The target is a YdeI/OmpD-associated family protein from Streptomyces anulatus.

Target sequence: MRPVGIAVFEARDRDREEKPVWEFDAAQLARFQAEPRAWEWFSGQAPSYRKSAIHYVISAKRDETRERRLDQLIADSLEGVRLKQFRRPGT

Starting nanobody, numbered sequentially along the chain: QVQLQESGGGLVQAGGSLRLSCAASGRRLITYSVGWFRQAPGKEREFVAAISLLRSTTKYVDSVKGRFTISRDNSKNTVYLEMNSLKPEDTAVYYCGANRDVSKDLDDPSDVEYWGQGTQVTVSS

The two are predicted to dock like this:
């Protein structure tokens, strides 16, 4: 039995569609994916971290600030570390 | 974590050219902003040029604009400072410095997290 949940899993997803969507825009995603080792590492992180990191980038109002935040996220991901403000103690 | 070593300094006549290298080990420089600073005898270390992590945006002190070019070669994990039209007042020990904090512009020595050991540039008249 596959719950891909095609029914169960999809129902959960629909129930959560009312929440704000934390996604990179196309240009941001393209920039991140242009560093495939960083993207692979980031994509393997816990969903809660990924959501927080995406929000950190996209919530900036100025284009320059969004670009700088994305630079930091990509650079940290290339080094295999989380953004400083979201690291666990001792990491 | 990152170790920096400058090279390429030396004695050159006014009007001449030199290319300095800042080679890194331990970490990839693409994830660091890198700056060149210089210190003449009896003076404080001052900003010369910087190149940002990833996108390689550059910044220069006014006195070197048009004469100096900073660049990065990721395959060699090295940042360069190409210095043309050198003047006696460019005489100094040149240091490369690095950090990984995008909130720092790296135009002040206090922003530097990791320093190289320096290379002497002497410009004779």
């Amino acid at each position: 039995m596959r719950p891909v949940g095609i029914a169960v899993f999809e129902a959960r997803d629909r129930d959560r569609e009312e929440k704000p969507v934390w996604e990179f825009d196309a240009a941001q995603l393209a920039r991140f994916q242009a560093e495939p080792r960083a993207w692979e590492w980031f994509s393997g992180q816990a969903p809660s971290y990924r959501k927080s990191a995406i929000h950190y980038v996209i919530s900036a109002k100025r284009d320059e600030t969004r670009e700088r935040r994305l630079d930091q996220l990509i650079a940290d991901s290339l080094e295999g570390v989380r953004l400083k403000q979201f690291r666990r103690p001792g990491t | 974590q990152v170790q920096l070593q400058e090279s390429g300094g030396g004695l050159v006549q006014a009007g001449g050219s030199l290319r300095l290298s800042c080679a890194a080990s331990g970490r990839r420089l693409i994830t660091y902003s890198v700056g060149w600073f210089r210190q003449a005898p009896g003076k404080e270390r001052e900003f010369v040029a910087a190149i940002s992590l990833l996108r390689s945006t550059t910044k220069y002190v006014d006195s070197v604009k048009g004469r100096f070019t900073i660049s990065r070669d990721n395959s060699k994990n090295t940042v360069y400072l190409e210095m043309n039209s050198l003047k006696p007042e460019d005489t100094a020990v040149y240091y490369c410095g690095a950090n990984r904090d995008v909130s720092k512009d790296l135009d002040d020595p206090s922003d530097v997290e990791y320093w190289g050991q320096g290379t002497q540039v002497t410009v004779s008249s």

The structures here were computed rather than measured, so every effect on binding is a prediction too.

## L53I

In the starting binder, L53 of CDR2 rested against the target's helical residues D71 and A75. Scoring L53I suggested much poorer binding, and the starting design remained the baseline.

The variant could not be placed reliably on the target. Isoleucine is as large and greasy as leucine but branches closer to the backbone, so this spot may be particular about shape.

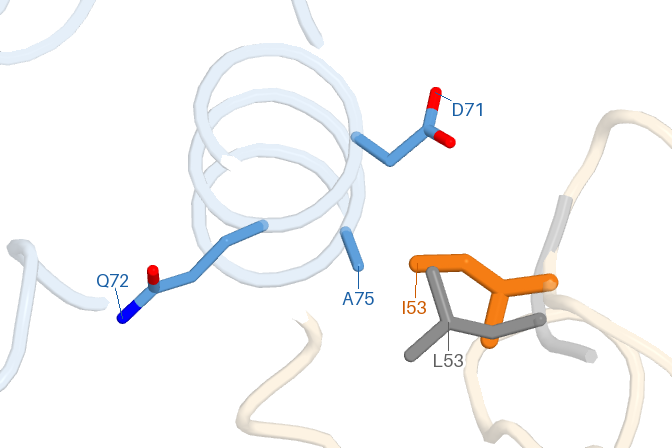
L53I beside target D71, Q72 and A75, with the old side chain in gray, the new one in orange and target residues in blue. The close-ups each come from a single predicted structure, whose polar contacts are dashed; the description keeps to bonds found in a majority of the models.

## I30R

The binder's I30, in CDR1, had no consistent contact with the target. I30R brought a predicted gain in affinity and became the baseline.

The arginine formed a salt bridge with E35 on a target loop. Its long, positively charged side chain probably helped by reaching an acidic group that isoleucine could not use.

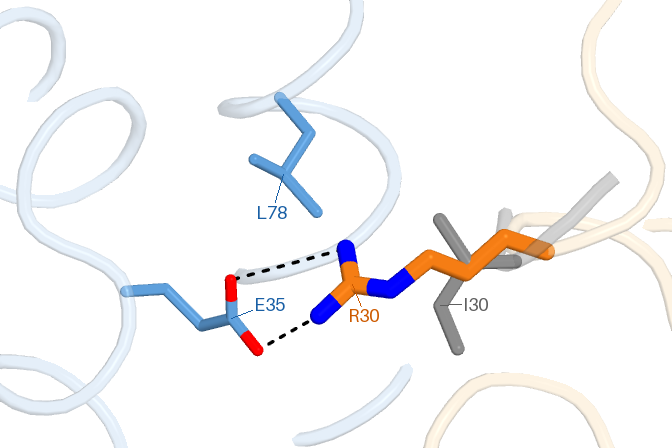
I30R with target E35 and L78.

## L54F

L54, in the binder's CDR2, lay against target D71, I74 and A75. The L54F variant showed far poorer predicted binding and was dropped.

No dependable binding arrangement emerged. Phenylalanine keeps the hydrophobic character, but its broad, rigid ring may be too much for the space along this helix.

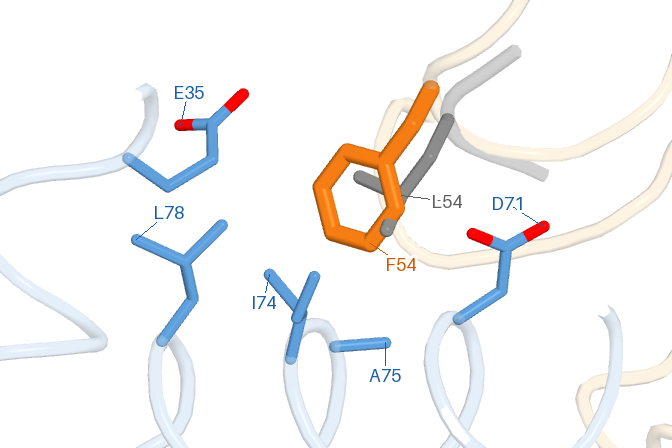
L54F with target E35, D71, I74, A75 and L78.

## R28I

The binder's R28, in CDR1, made no lasting contact with the target. R28I weakened predicted binding and was not kept.

The isoleucine found no partner either, but contacts shifted elsewhere. Binder R30 settled against target E35 and L78 and came near the like-charged R37, while binder R55 moved away from target R31. Binder L53 lost its contact with target D71, and binder R100 lost its backbone hydrogen bond to target Q72. The effect may have been indirect, through the shape of the loop.

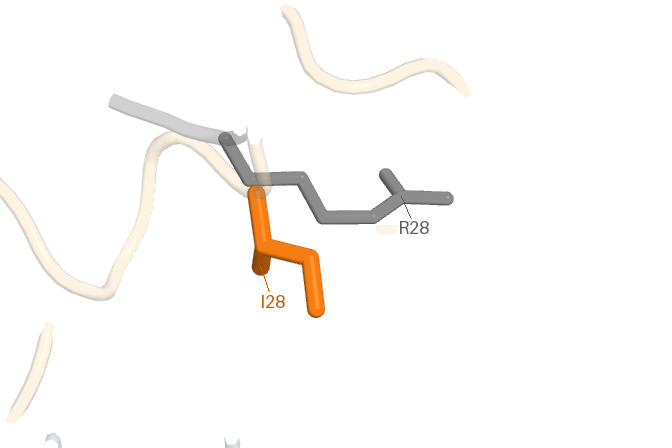
R28I, with no target residue near enough to draw.

## D105G

D105, in the binder's CDR3, only grazed target R68 in the baseline, though it formed a salt bridge there in the starting design. Scoring D105G suggested poorer binding, so the aspartate stayed.

Glycine made no regular contact, and binder R100 and V102 both lost their backbone hydrogen bonds to target Q72. Removing the charge and adding flexibility may have loosened this stretch of CDR3.

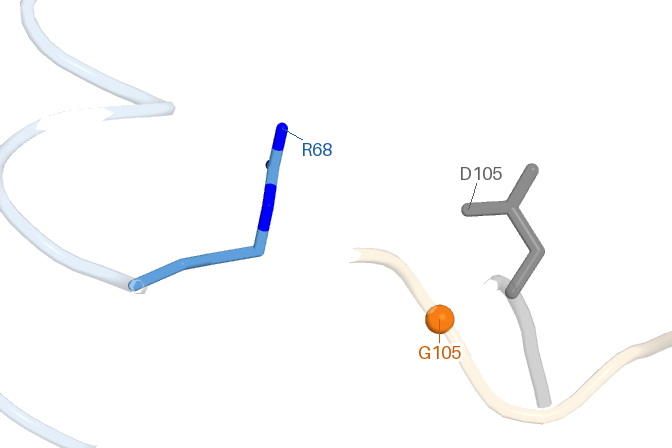
D105G with target R68.

## R55Q

The binder's R55, in CDR2, formed a salt bridge with target D71 and leaned on target R31 despite their shared positive charge. With R55Q came a large predicted loss of affinity, and the baseline held.

Glutamine touched D71 and hydrogen-bonded to it, but the salt bridge and the R31 contact were gone. A neutral hydrogen bond was apparently a poor substitute for what arginine offered.

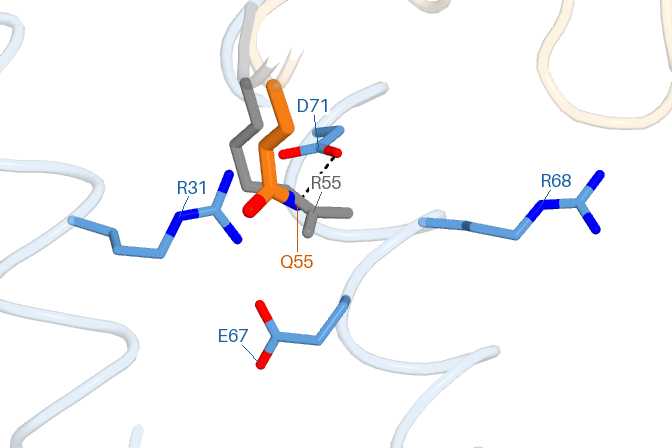
R55Q with target R31, E67, R68 and D71.

## R55K

This edit put another positive side chain in place of binder R55, which paired with target D71 and lay against target R31. The R55K variant showed much poorer predicted binding and was set aside.

Lysine stayed near R31 and touched D71, but its salt bridge went to target E67 instead. Binder E113 gained a salt bridge with target K84, while binder V102 lost its backbone hydrogen bond to target Q72. Charge alone seemed insufficient. Arginine's flat guanidinium group, which can donate several hydrogen bonds and stack against another arginine, probably mattered too.

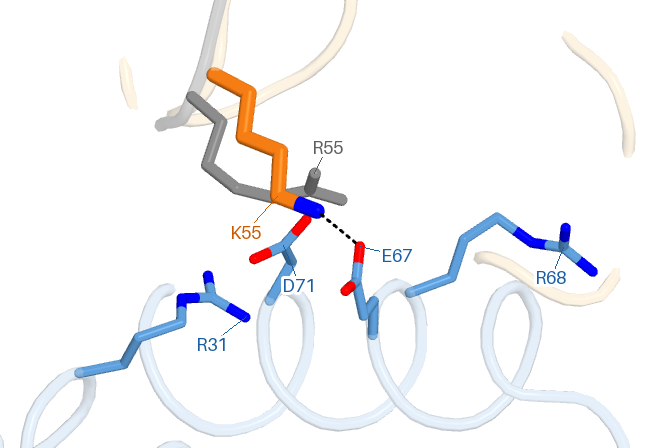
R55K with target R31, E67, R68 and D71.

## L53D

In the baseline, binder L53 sat against target D71. L53D sharply weakened predicted binding, and leucine was retained.

The variant had no trustworthy position on the target. A likely explanation is that aspartate gave up leucine's nonpolar surface and put a negative charge beside the acidic D71.

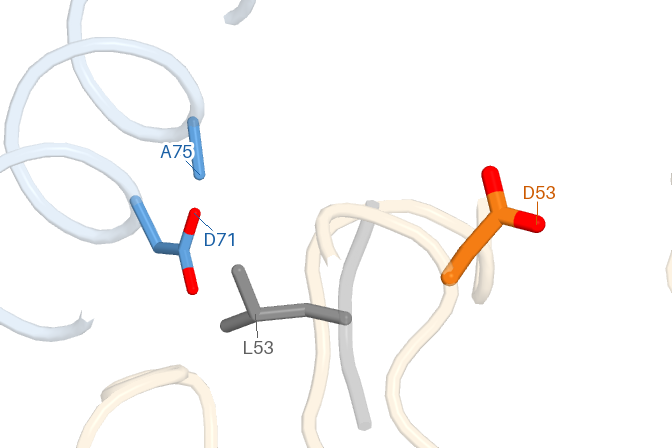
L53D laid onto the earlier design's pose, with target D71 and A75.

## L53H

Here histidine replaced binder L53, the leucine touching target D71. Scoring L53H suggested far poorer binding, leaving the baseline as it was.

How this variant would sit on the target remained uncertain. Histidine can hydrogen-bond to an aspartate, but its flat, polar ring may have been unable to reproduce leucine's fit.

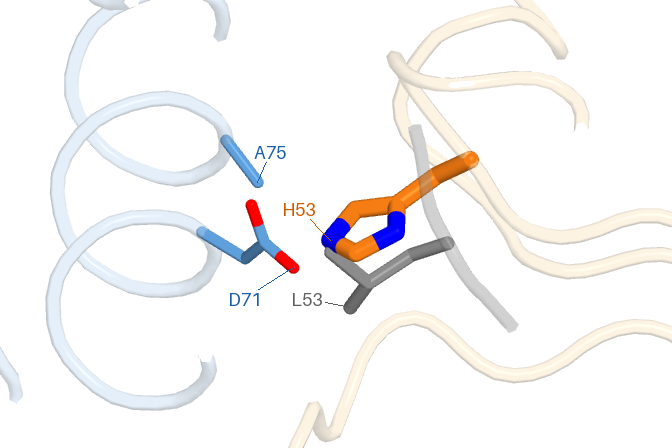
L53H with target D71 and A75.

## R30A

The baseline's R30 formed a salt bridge with target E35. R30A gave a predicted loss of affinity, so the arginine stayed.

Alanine had no stable contact, and a new hydrogen bond from binder R28 to the backbone of target L78 did not make up the difference. Both isoleucine and alanine trailed arginine here, which points to the salt bridge as the source of its advantage.

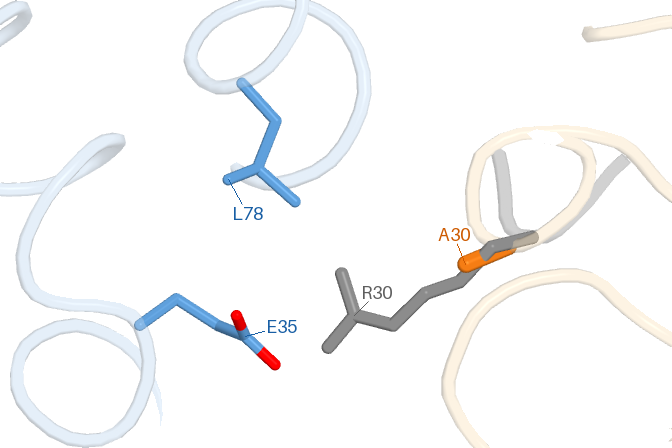
R30A with target E35 and L78.

## L54A

Binder L54 covered a patch formed by target D71, I74 and A75. The L54A variant showed much poorer predicted binding and was discarded.

The modelling did not settle on a convincing complex. Alanine's lone methyl group probably left the patch underfilled. Taken with phenylalanine, this suggested limits on size in both directions.

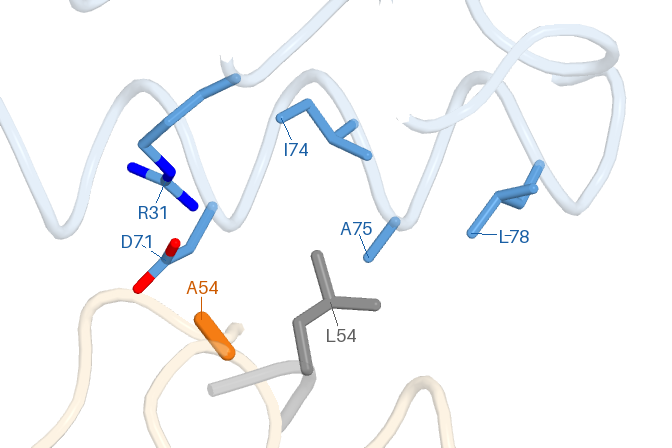
L54A laid onto the earlier design's pose, with target R31, D71, I74, A75 and L78.

## R55S

Serine took the place of binder R55, with its salt bridge to target D71 and its contact with target R31. R55S greatly weakened predicted binding and was not carried forward.

The serine only brushed D71. Short and uncharged, it presumably could supply neither arginine's reach nor its ionic pairing.

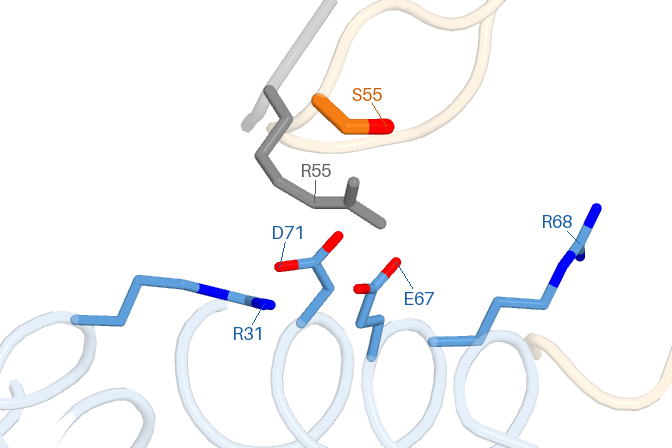
R55S with target R31, E67, R68 and D71.

## L53V

This variant put valine at binder position 53, where leucine met target D71. Scoring L53V suggested much poorer binding, and the baseline was unchanged.

No reliable placement was found. Valine, like isoleucine, is hydrophobic and branches at its beta carbon, next to the backbone. Since every replacement fared badly, leucine's particular shape seemed to matter, although its modest contacts do not fully explain such sensitivity.

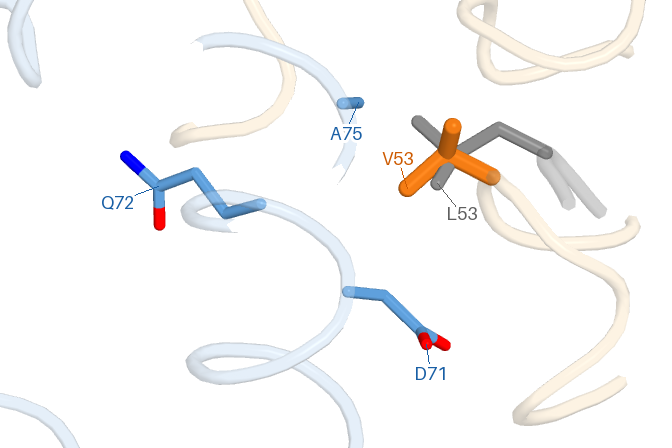
L53V with target D71, Q72 and A75.

## T31N

The binder's T31, in CDR1, nestled against target A75 and L78 and hydrogen-bonded to target E79. T31N produced a large predicted drop in affinity and was left behind.

The variant's position on the target was unresolved. Threonine offers a methyl group for nonpolar neighbors and a hydroxyl for an acidic one. Asparagine can also donate hydrogen bonds, but its longer, more polar side chain may not have served both roles.

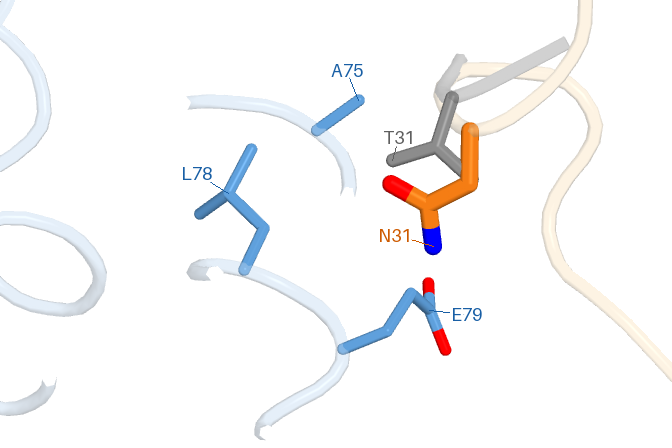
T31N laid onto the earlier design's pose, with target A75, L78 and E79.

## R55H

Histidine was substituted for binder R55, which lay along target R31 and paired with target D71. The R55H variant showed far poorer predicted binding, so arginine remained.

Like glutamine, histidine touched D71 and hydrogen-bonded to it without a salt bridge. It is shorter than arginine and mostly neutral at physiological pH. None of the substitutes kept the D71 salt bridge, a plausible common cause of their results.

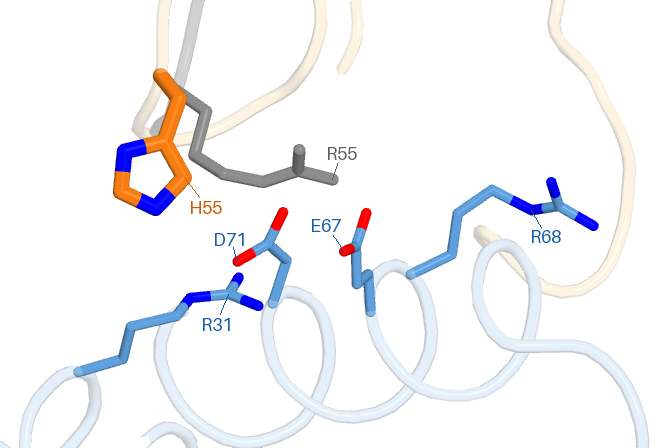
R55H with target R31, E67, R68 and D71.

## L54V

Valine replaced binder L54 in its seat against target D71, I74 and A75. L54V had little or no effect on predicted binding, and the baseline stood.

Valine touched the same residues. Although a carbon smaller than leucine, it apparently retained enough nonpolar bulk to cover the patch. The beta branching that fared badly at position 53 was tolerated here.

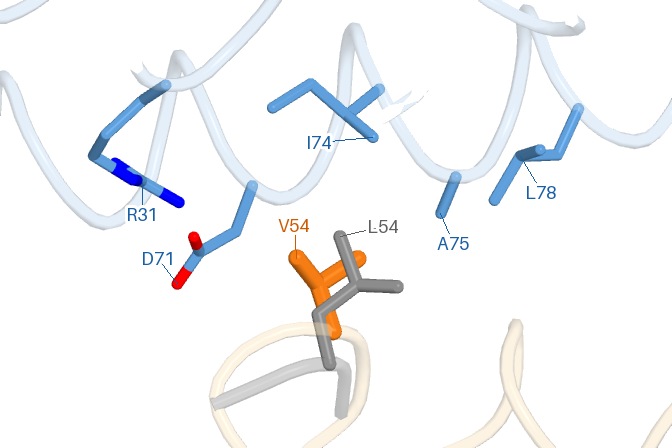
L54V with target R31, D71, I74, A75 and L78.

## L54I

This edit swapped binder L54, still against target D71, I74 and A75, for its isomer. Scoring L54I suggested better binding, and it became the baseline.

Isoleucine had the same partners, so the contacts alone do not explain the gain. Combining valine's branching with leucine's volume may have given a snugger fit, without the bulk of phenylalanine or the gap left by alanine.

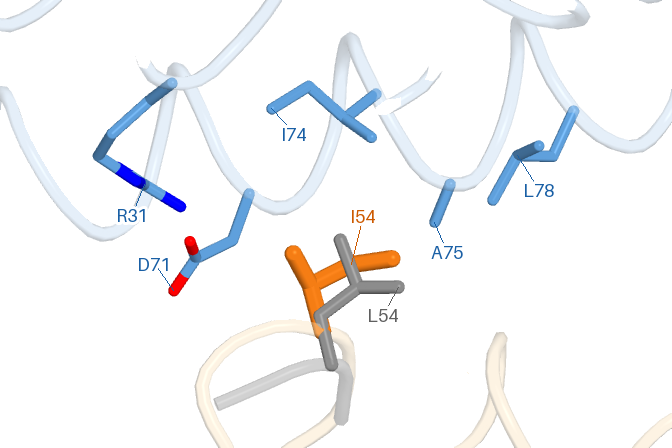
L54I with target R31, D71, I74, A75 and L78.

## The resulting design

The best design overall was I30R+L54I. Its predicted binding was far better than the starting nanobody's, and its interface was modelled with moderate confidence.

Its sequence: QVQLQESGGGLVQAGGSLRLSCAASGRRLRTYSVGWFRQAPGKEREFVAAISLIRSTTKYVDSVKGRFTISRDNSKNTVYLEMNSLKPEDTAVYYCGANRDVSKDLDDPSDVEYWGQGTQVTVSS

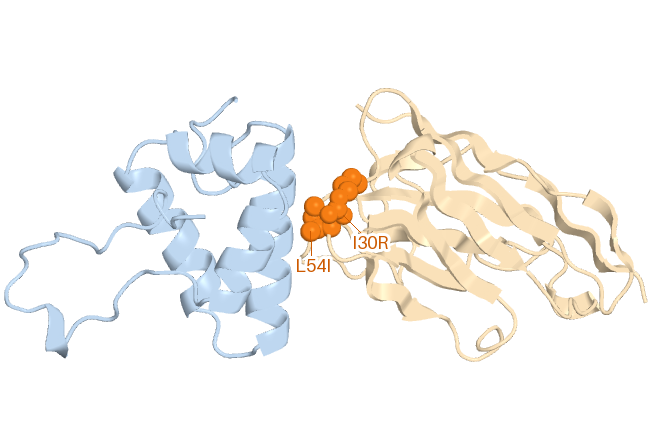
The whole final complex, with the target in pale blue, the binder in pale orange and the changed side chains of I30R+L54I as orange spheres.

## What this target wants

The predictions favor a binder that lies along the target's helical stretch from E64 to E79, fitting its small nonpolar patches and pairing with its charges. In CDR2, that means leucine at 53 against target D71 and a medium-sized aliphatic side chain at 54, preferably isoleucine, against target D71, I74 and A75. Position 55 calls for arginine, which in the final model formed salt bridges with target E64 and D71.

In CDR1, they favor arginine at 30 to reach target E35, and threonine at 31 to meet target A75, L78 and E79. In CDR3, binder D105 paired with target R68, R100 paired with target D76, and V102 lay against target R68 and Q72. Positions 100 and 102 were never varied, so their preferences are untested.

The predictions argue against replacing binder L53 or R55, even with close chemical relatives, and against a tiny or bulky aromatic side chain at 54, alanine at 30 or asparagine at 31. They also disfavor R28I and D105G, which show that a residue with little direct contact can still matter to the modelled interface.